Designing a minibinder against a GNAT family N-acetyltransferase

A leucine on a helix, flanked by lysines, an arginine and a histidine, marks this site on a GNAT family N-acetyltransferase from Eubacteriales. The binder has 94 residues. Every structure and binding effect here is a computed estimate, and none has been measured.

Target sequence: MKIKKLTKKHTDDALTLCLDVFLQFEAPDYTEEGVEEFRNTLGNADFVKNLRLYGAFENDELAGVLATRDTNHISLFFVKAEYQRRGIGKRLFLHMLKDCDCKEFTVNSSPYAVEIYRHLGFNETDTEQTTNGIRYTPMKYSQ

Starting binder: DAEEEARELLREVQRYKDSPNPAVREFVELASDVFYIIYLDANGQVPFSREELRELYEEAEEQYEEVRREVGDDPPEELEHLGELLERGRRLLQ

Folding the sequences together gives this model.
């Protein structure tokens, strides 16, 4: 398995992976408005251009994506269903920690992912909130 | 101590991040992540079990051996040094 920072040539494949996994695992917890808001965000060129993307590749197939914005805010974190439970998410996260050299990281976690982030060492910083049909829980990781 | 040794391993492996050999560069990427994870483990802040850490380390050693086979019987000094770093790192995982 290889983990690396992605270039612009990988961006479309990375965003497709994120949308597919979101629709499978996270969209059931959102309204139709929330799902459409997520689609629109991935189609927004300003959002996309400000991402730092990391990819995990298994047998040359993109298996997982982690993206940050503003240096230390996790904006996307998705692993394909067939590659889950293999520690790929953990390795993506730790690779990003090493690369970023930051003391703190934040995320707005979906209801599905809260326990995953807690296992990585994140703690909730507020209760669950809803904005534009998207439910999220703010969380923080500190080194 | 284990934390200081892991930090030193991480520093030493980074000497080869710009190797002209692409297979060495890929190995250095993996090894850097592994030594960083060992560093976090020494601080009690790694989300990997001991078995997961051993499996990850075996993956790094397998990739090293693949690079070794690609280079052949006359390995450059950098590859000899990378092998020594891997042995030092394995001792930290006992």

That leucine is the target's Leu94. At the start, the binder's second helix (positions 26 to 40 here) runs past the target's Lys2, Leu94, His95, Leu97 and Lys98. The following loop meets Lys90, Arg91, Leu94 and Leu120, and the third helix (positions 50 to 59 here) reaches Lys90, Arg91 and Met1. Below, Met1, Lys2, Ile3 and residues numbered 90 or above are the target's; the rest are the binder's.

Each mutant is built on, and compared with, the best design so far, called the incumbent. All carry several mutations, so explanations are inferences.

Q: Is predicted binding lower or higher after L30W and P47S?

A: Much lower. Leu30 only grazes Arg91, whereas Trp30 reaches Lys2 and hydrogen-bonds to the Met1 backbone. In the loop, Ser47 keeps proline's backbone hydrogen bond to Lys90 but gives up its packing against Lys90 and Leu120, and Phe48 loses Arg91. A small polar side chain may leave this nonpolar patch poorly covered.

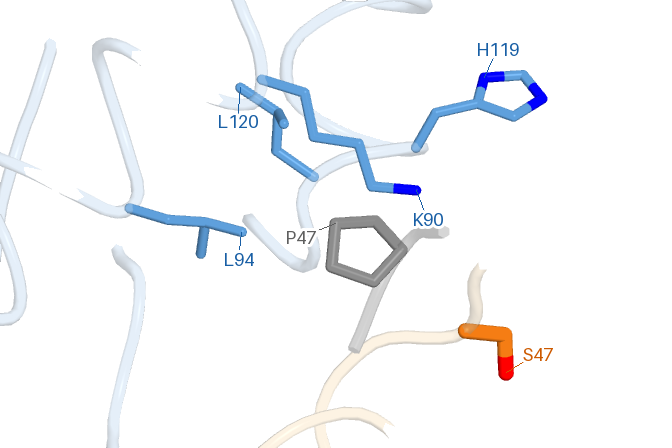
P47S near the target's Lys90, Leu94 and Leu120, with the old side chain gray, the new one orange and target residues blue. Each close-up shows one of several predicted models, with close polar atoms joined by dashes; the discussion ignores those that don't recur across predictions.

Q: Is the mutant with S32G, L40W, F48M and L56S a predicted improvement or regression?

A: A large regression. Trp40 gains packing against Leu94, Leu97 and Tyr141, but Met48 keeps only Lys90 of phenylalanine's three partners, losing Arg91 and Leu94. Gly32 nearly lets go of Lys98, and Ser56 trades packing against Arg91 for a hydrogen bond. The added bulk apparently cannot offset these losses.

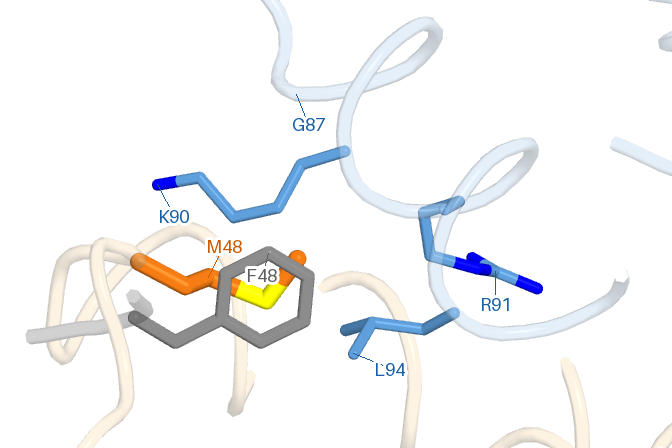
F48M beside the target's Lys90, Arg91 and Leu94.

Q: Going by the prediction, would I regret ordering Q45E with E59D?

A: Probably; modelled binding gets far worse. Asp59 retains the salt bridge to Arg91 but, one carbon shorter, loses the hydrogen bond to the Met1 backbone. Glu45 drops glutamine's faint contact with Tyr141, and Pro47 no longer rests against Lys90.

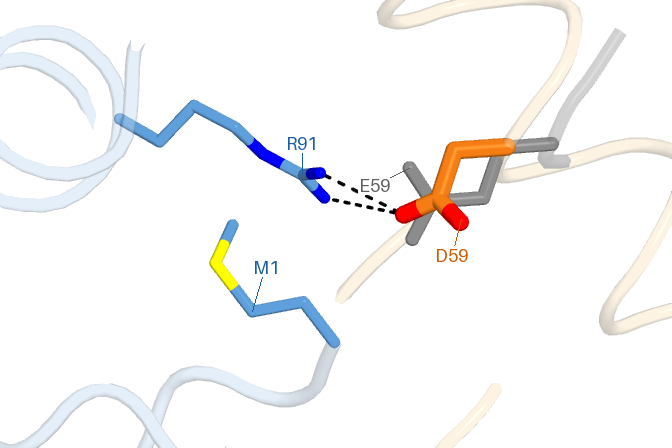
E59D with the target's Met1 and Arg91.

Q: Before I order E29Q with S32N, is it expected to hurt binding?

A: Yes, severely. In the incumbent, Glu29 lies against His95 and Ser32 against Lys98. The mutant cannot be placed reliably on the target, so there are no new contacts to read. Removing an acid near a positively charged surface may contribute.

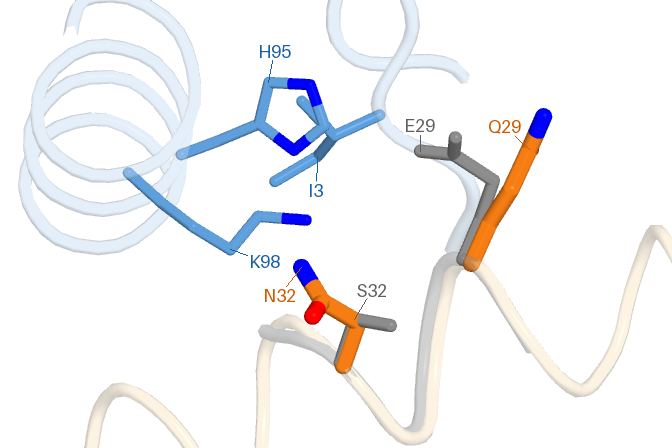
E29Q and S32N overlaid on the incumbent's pose, near the target's Ile3, His95 and Lys98.

Q: Is modelled complex formation favoured or disfavoured by F48K and L56M?

A: Strongly disfavoured, with no dependable binding arrangement. Phe48 had covered Leu94 and the hydrocarbon stems of Lys90 and Arg91, while Leu56 leaned on Arg91. Lysine removes the ring and brings a positive charge toward two others, a plausible source of repulsion.

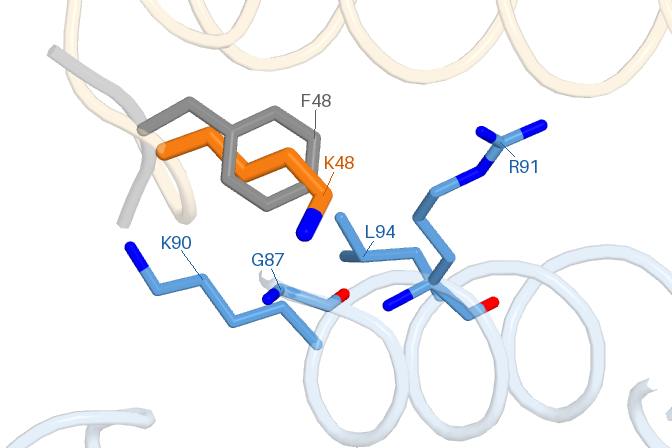
F48K overlaid on the incumbent's pose, near the target's Lys90, Arg91 and Leu94.

Q: What do E26A, E29N, D33V and L40I do to predicted binding?

A: They impair it greatly, leaving the binder's placement uncertain. Three acids disappear: Glu26, which pairs with Lys2; Glu29, which touches His95; and Asp33, which hydrogen-bonds to His95 and pairs with Lys98. Leu40 has only marginal contacts, so lost charge complementarity seems the likelier cause.

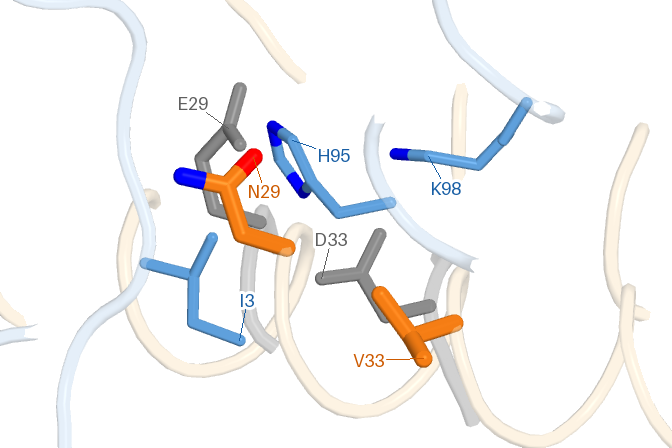
D33V and E29N overlaid on the incumbent's pose, near the target's Ile3, His95 and Lys98.

Q: Do S32A and E59D lower or raise predicted binding?

A: They lower it sharply. Ala32 touches Lys98 as serine does, but Asp59 loses the Met1 hydrogen bond and this time hardly reaches Arg91. Pro47 again slips off Lys90. Both Asp59 mutants suggest that glutamate's length matters along with its charge.

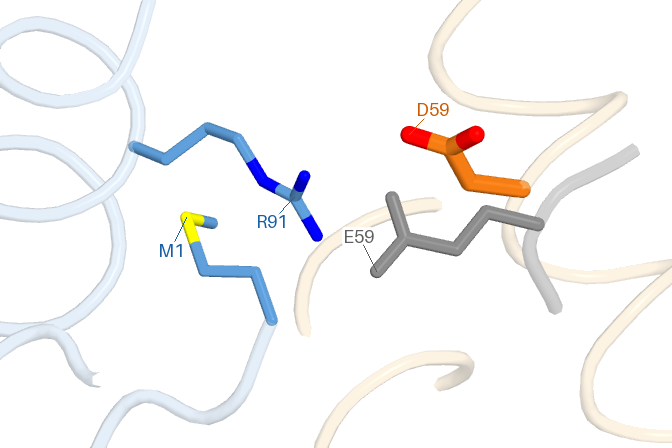
E59D beside the target's Met1 and Arg91.

Q: Does the prediction make D33N with Y36D an advance on the incumbent or a step back?

A: A long step back, and no trustworthy complex emerges. Asparagine cannot form Asp33's salt bridge with Lys98. Aspartate at 36 removes a ring that lies against Leu97 and Lys98 and hydrogen-bonds to Gln143; a short acid is probably a poor partner for leucine.

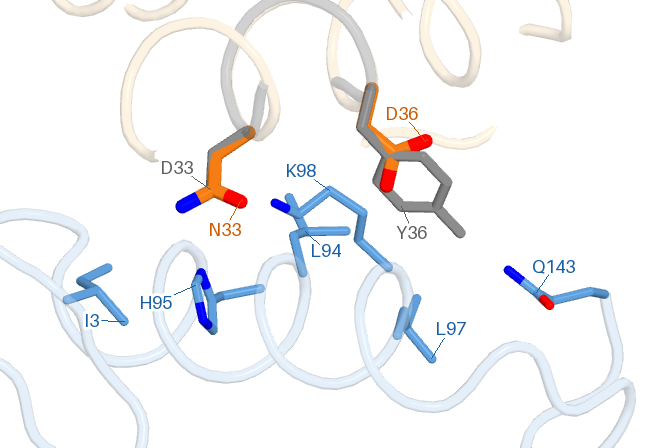
D33N and Y36D overlaid on the incumbent's pose, near the target's His95, Leu97, Lys98 and Gln143.

Q: On predicted binding, is E26D with Y36F an order I would regret?

A: No, modelled binding improves. Asp26 keeps the salt bridge with Lys2 and now also nestles against it. Phe36 retains the ring's contacts with Leu97 and Lys98 while giving up the hydrogen bond to Gln143, so that bond appears dispensable. Either mutation could supply the gain, and both enter the new incumbent.

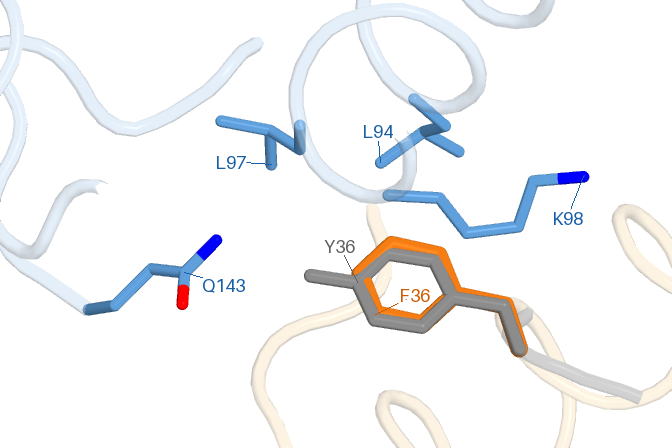
Y36F among the target's Leu94, Leu97, Lys98 and Gln143.

Q: Before E29Q, F36W, G44S and R50L go on the order sheet, are they predicted to harm binding?

A: Yes, badly. Trp36 adds packing against Leu94 and a hydrogen bond to its backbone, yet Ser32 loses Lys98 and Pro47 loses Lys90. Gln29 bonds to the Ile3 backbone but forfeits the salt bridge to Lys98 that Glu29 makes in this incumbent. Positions 44 and 50 make no lasting contact either way. The larger ring may unsettle the surrounding fit.

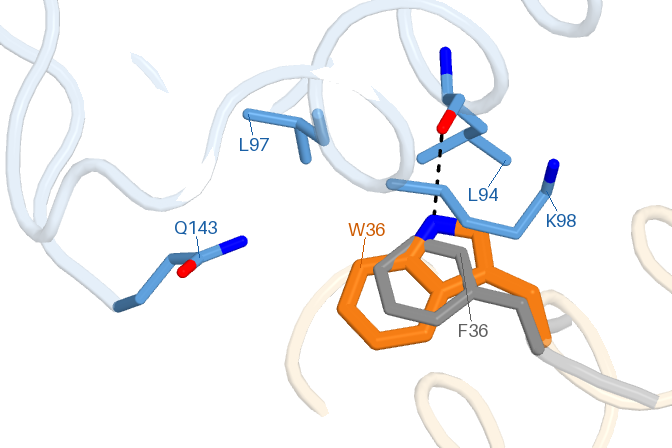
F36W beside the target's Leu94, Leu97 and Lys98.

Q: Do E59R and H81Y favour or disfavour the predicted complex?

A: They disfavour it heavily, and the binder finds no convincing position. His81, on the fourth helix, has no regular target contact. That casts suspicion on Arg59, which replaces the acid paired with Arg91 by a like charge.

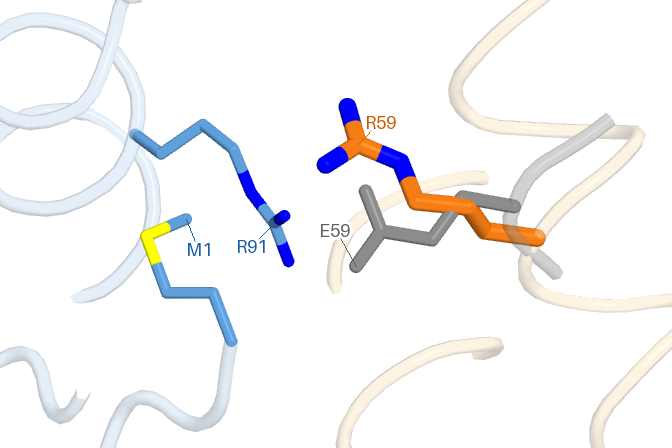
E59R near the target's Met1 and Arg91.

Q: How are Q45T and L56W expected to affect binding?

A: They impair it, though less than the earlier losing mutants do. Trp56 keeps leucine's contact with Arg91 and adds Leu94. Thr45 loses glutamine's light touch on Ser142 and Gln143, and Pro47 stops packing against Lys90. These small shifts do not clearly explain the decline.

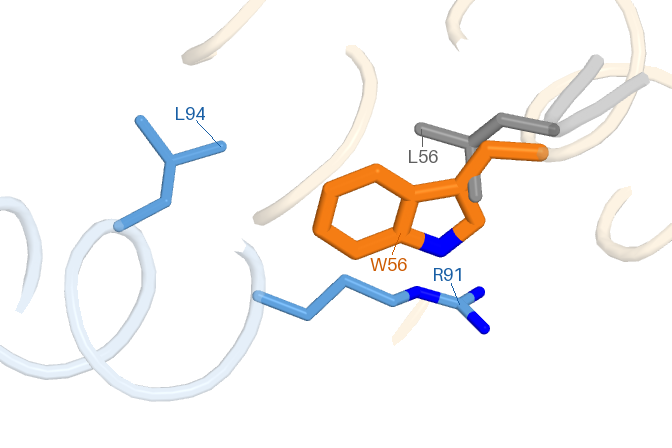
L56W with the target's Arg91 and Leu94.

Q: Is computed binding weaker or stronger with L30F and F48E?

A: Far weaker. Phe30, like leucine, only brushes Arg91. Glu48 forms a salt bridge with Lys90 but abandons Arg91 and Leu94. Meanwhile the Glu52–Lys90 and Glu59–Arg91 salt bridges vanish, as does Pro47's backbone hydrogen bond. Even a complementary charge seems a poor substitute for the ring at 48.

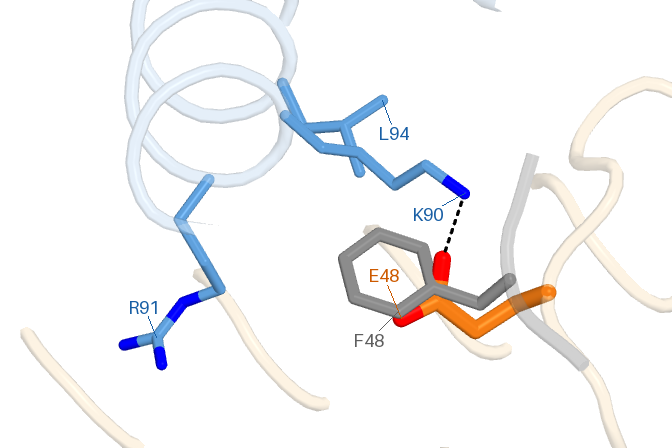
F48E among the target's Lys90, Arg91 and Leu94.

Q: Is S32I with F36Y a predicted improvement or regression?

A: A large regression. Ile32 meets Lys98 as serine does, but Tyr36 keeps only Lys98 and loses Leu97, while Glu29 comes off His95. Tyrosine reaches Leu97 in the starting design, so the branched isoleucine one turn away may be disturbing the fit.

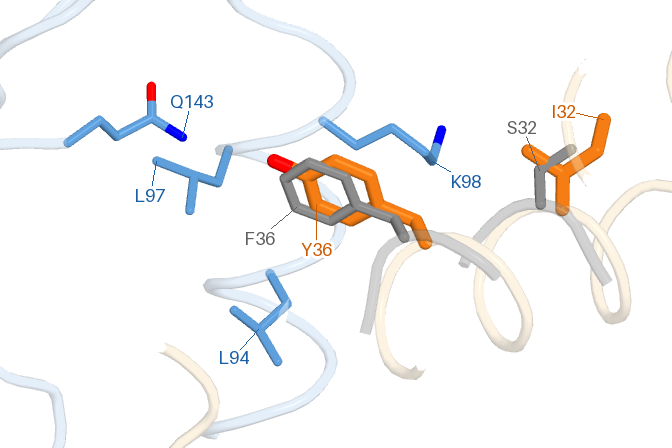
F36Y and S32I near the target's Leu94, Leu97 and Lys98.

Q: Does the prediction suggest I would regret ordering E29D, L30N, I37V and L56A?

A: Probably; modelled binding is far worse, with no credible docking arrangement. The incumbent's Glu29 reaches His95 and Lys98, Ile37 meets Leu94, and Leu56 and, faintly, Leu30 touch Arg91. Shortening three side chains and making the fourth polar may remove too much contact.

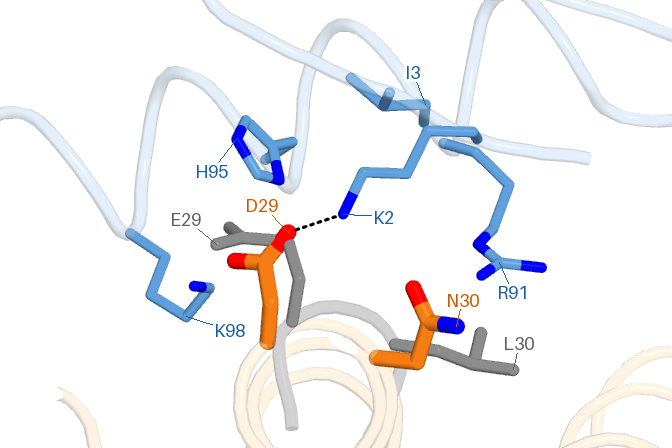
E29D and L30N near the target's Lys2, Arg91, His95 and Lys98.

Q: Before I order D26W with D33Q, should I expect binding to suffer?

A: Yes, greatly, and the predicted placement becomes unreliable. Neither replacement can keep the aspartates' salt bridges, from 26 to Lys2 and from 33 to Lys98. Glutamine can still hydrogen-bond, which hints that polarity alone is insufficient here.

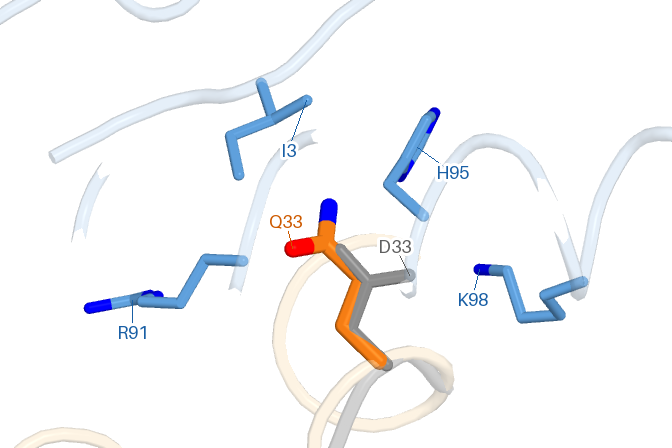
D33Q overlaid on the incumbent's pose, near the target's His95 and Lys98.

Q: Is modelled complex formation favoured or disfavoured by Q14M, I37A, Q45R and P47L?

A: Favoured. Proline at 47 had touched Lys90 and Leu94; leucine keeps the backbone hydrogen bond to Lys90 and settles against Phe93, Leu94 and Leu120, a good chemical match. Ala37 still touches Leu94, Phe36 now reaches it too, and Ser32 gains a hydrogen bond to Lys98. Arg45 rests against Gln143, while position 14, on the first helix, stays off the interface. Better nonpolar coverage is a plausible cause, though no mutation is isolated. All four pass into the new incumbent.

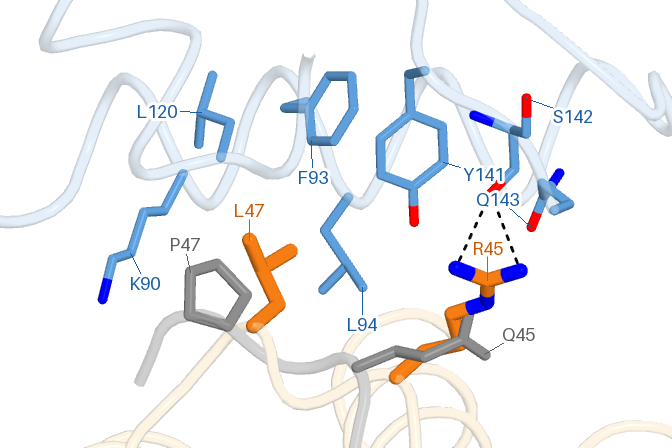
P47L and Q45R near the target's Lys90, Phe93, Leu94, Leu120 and Gln143.

Q: What do F36W and L47P do to predicted binding?

A: They impair it severely. Pro47 keeps the backbone hydrogen bond but loses Phe93, Leu94 and Leu120. Trp36 holds phenylalanine's contacts and again bonds to the Leu94 backbone, yet packing is lost between Ser32 and Lys98, Asp33 and His95, and Ala37 and Leu94. Both an uncovered patch and an oversized ring could contribute.

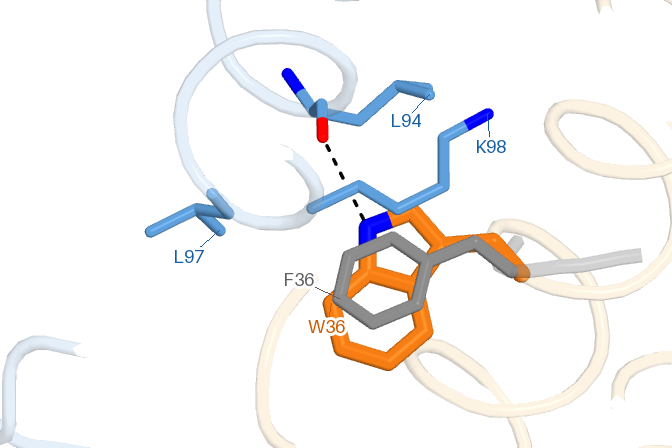
F36W with the target's Leu94, Leu97 and Lys98.

The best design overall carries Q14M, E26D, Y36F, I37A, Q45R and P47L. Its predicted binding is far better than the starting design's, and its interface is modelled with confidence.

Final binder: DAEEEARELLREVMRYKDSPNPAVRDFVELASDVFFAIYLDANGRVLFSREELRELYEEAEEQYEEVRREVGDDPPEELEHLGELLERGRRLLQ

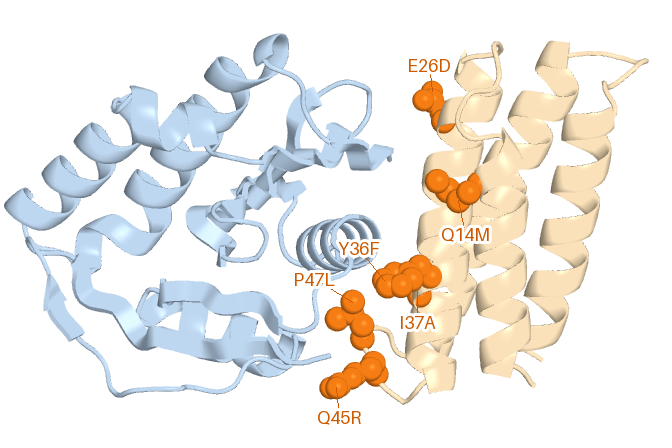
The whole final complex, with the target pale blue, the binder pale orange and side chains that differ from the start as orange spheres.

The predictions favour a nonpolar centre over the target's Leu94, edged with acids. In the binder, that means phenylalanine at 36 against Leu94, Leu97 and Lys98, leucine at 47 against Phe93, Leu94 and Leu120, and phenylalanine at 48 across Lys90, Arg91 and Leu94. Alanine suffices at 37 in this setting, serine suits 32, Leu56 supports Arg91, and Arg45 meets Gln143.

At the edge, they favour Asp26 for Lys2, Glu29 beside His95, Asp33 for His95 and Lys98, Glu52 for Lys90, and the full length of Glu59 for Arg91 and Met1. Since the mutations always come in groups, these preferences remain inferences. The changes to avoid are neutralizing the acids at 26, 29 and 33, shortening or reversing the one at 59, putting charge at 36 or 48, making 47 small and polar, and enlarging 36 to tryptophan, whose added contacts come with losses elsewhere both times.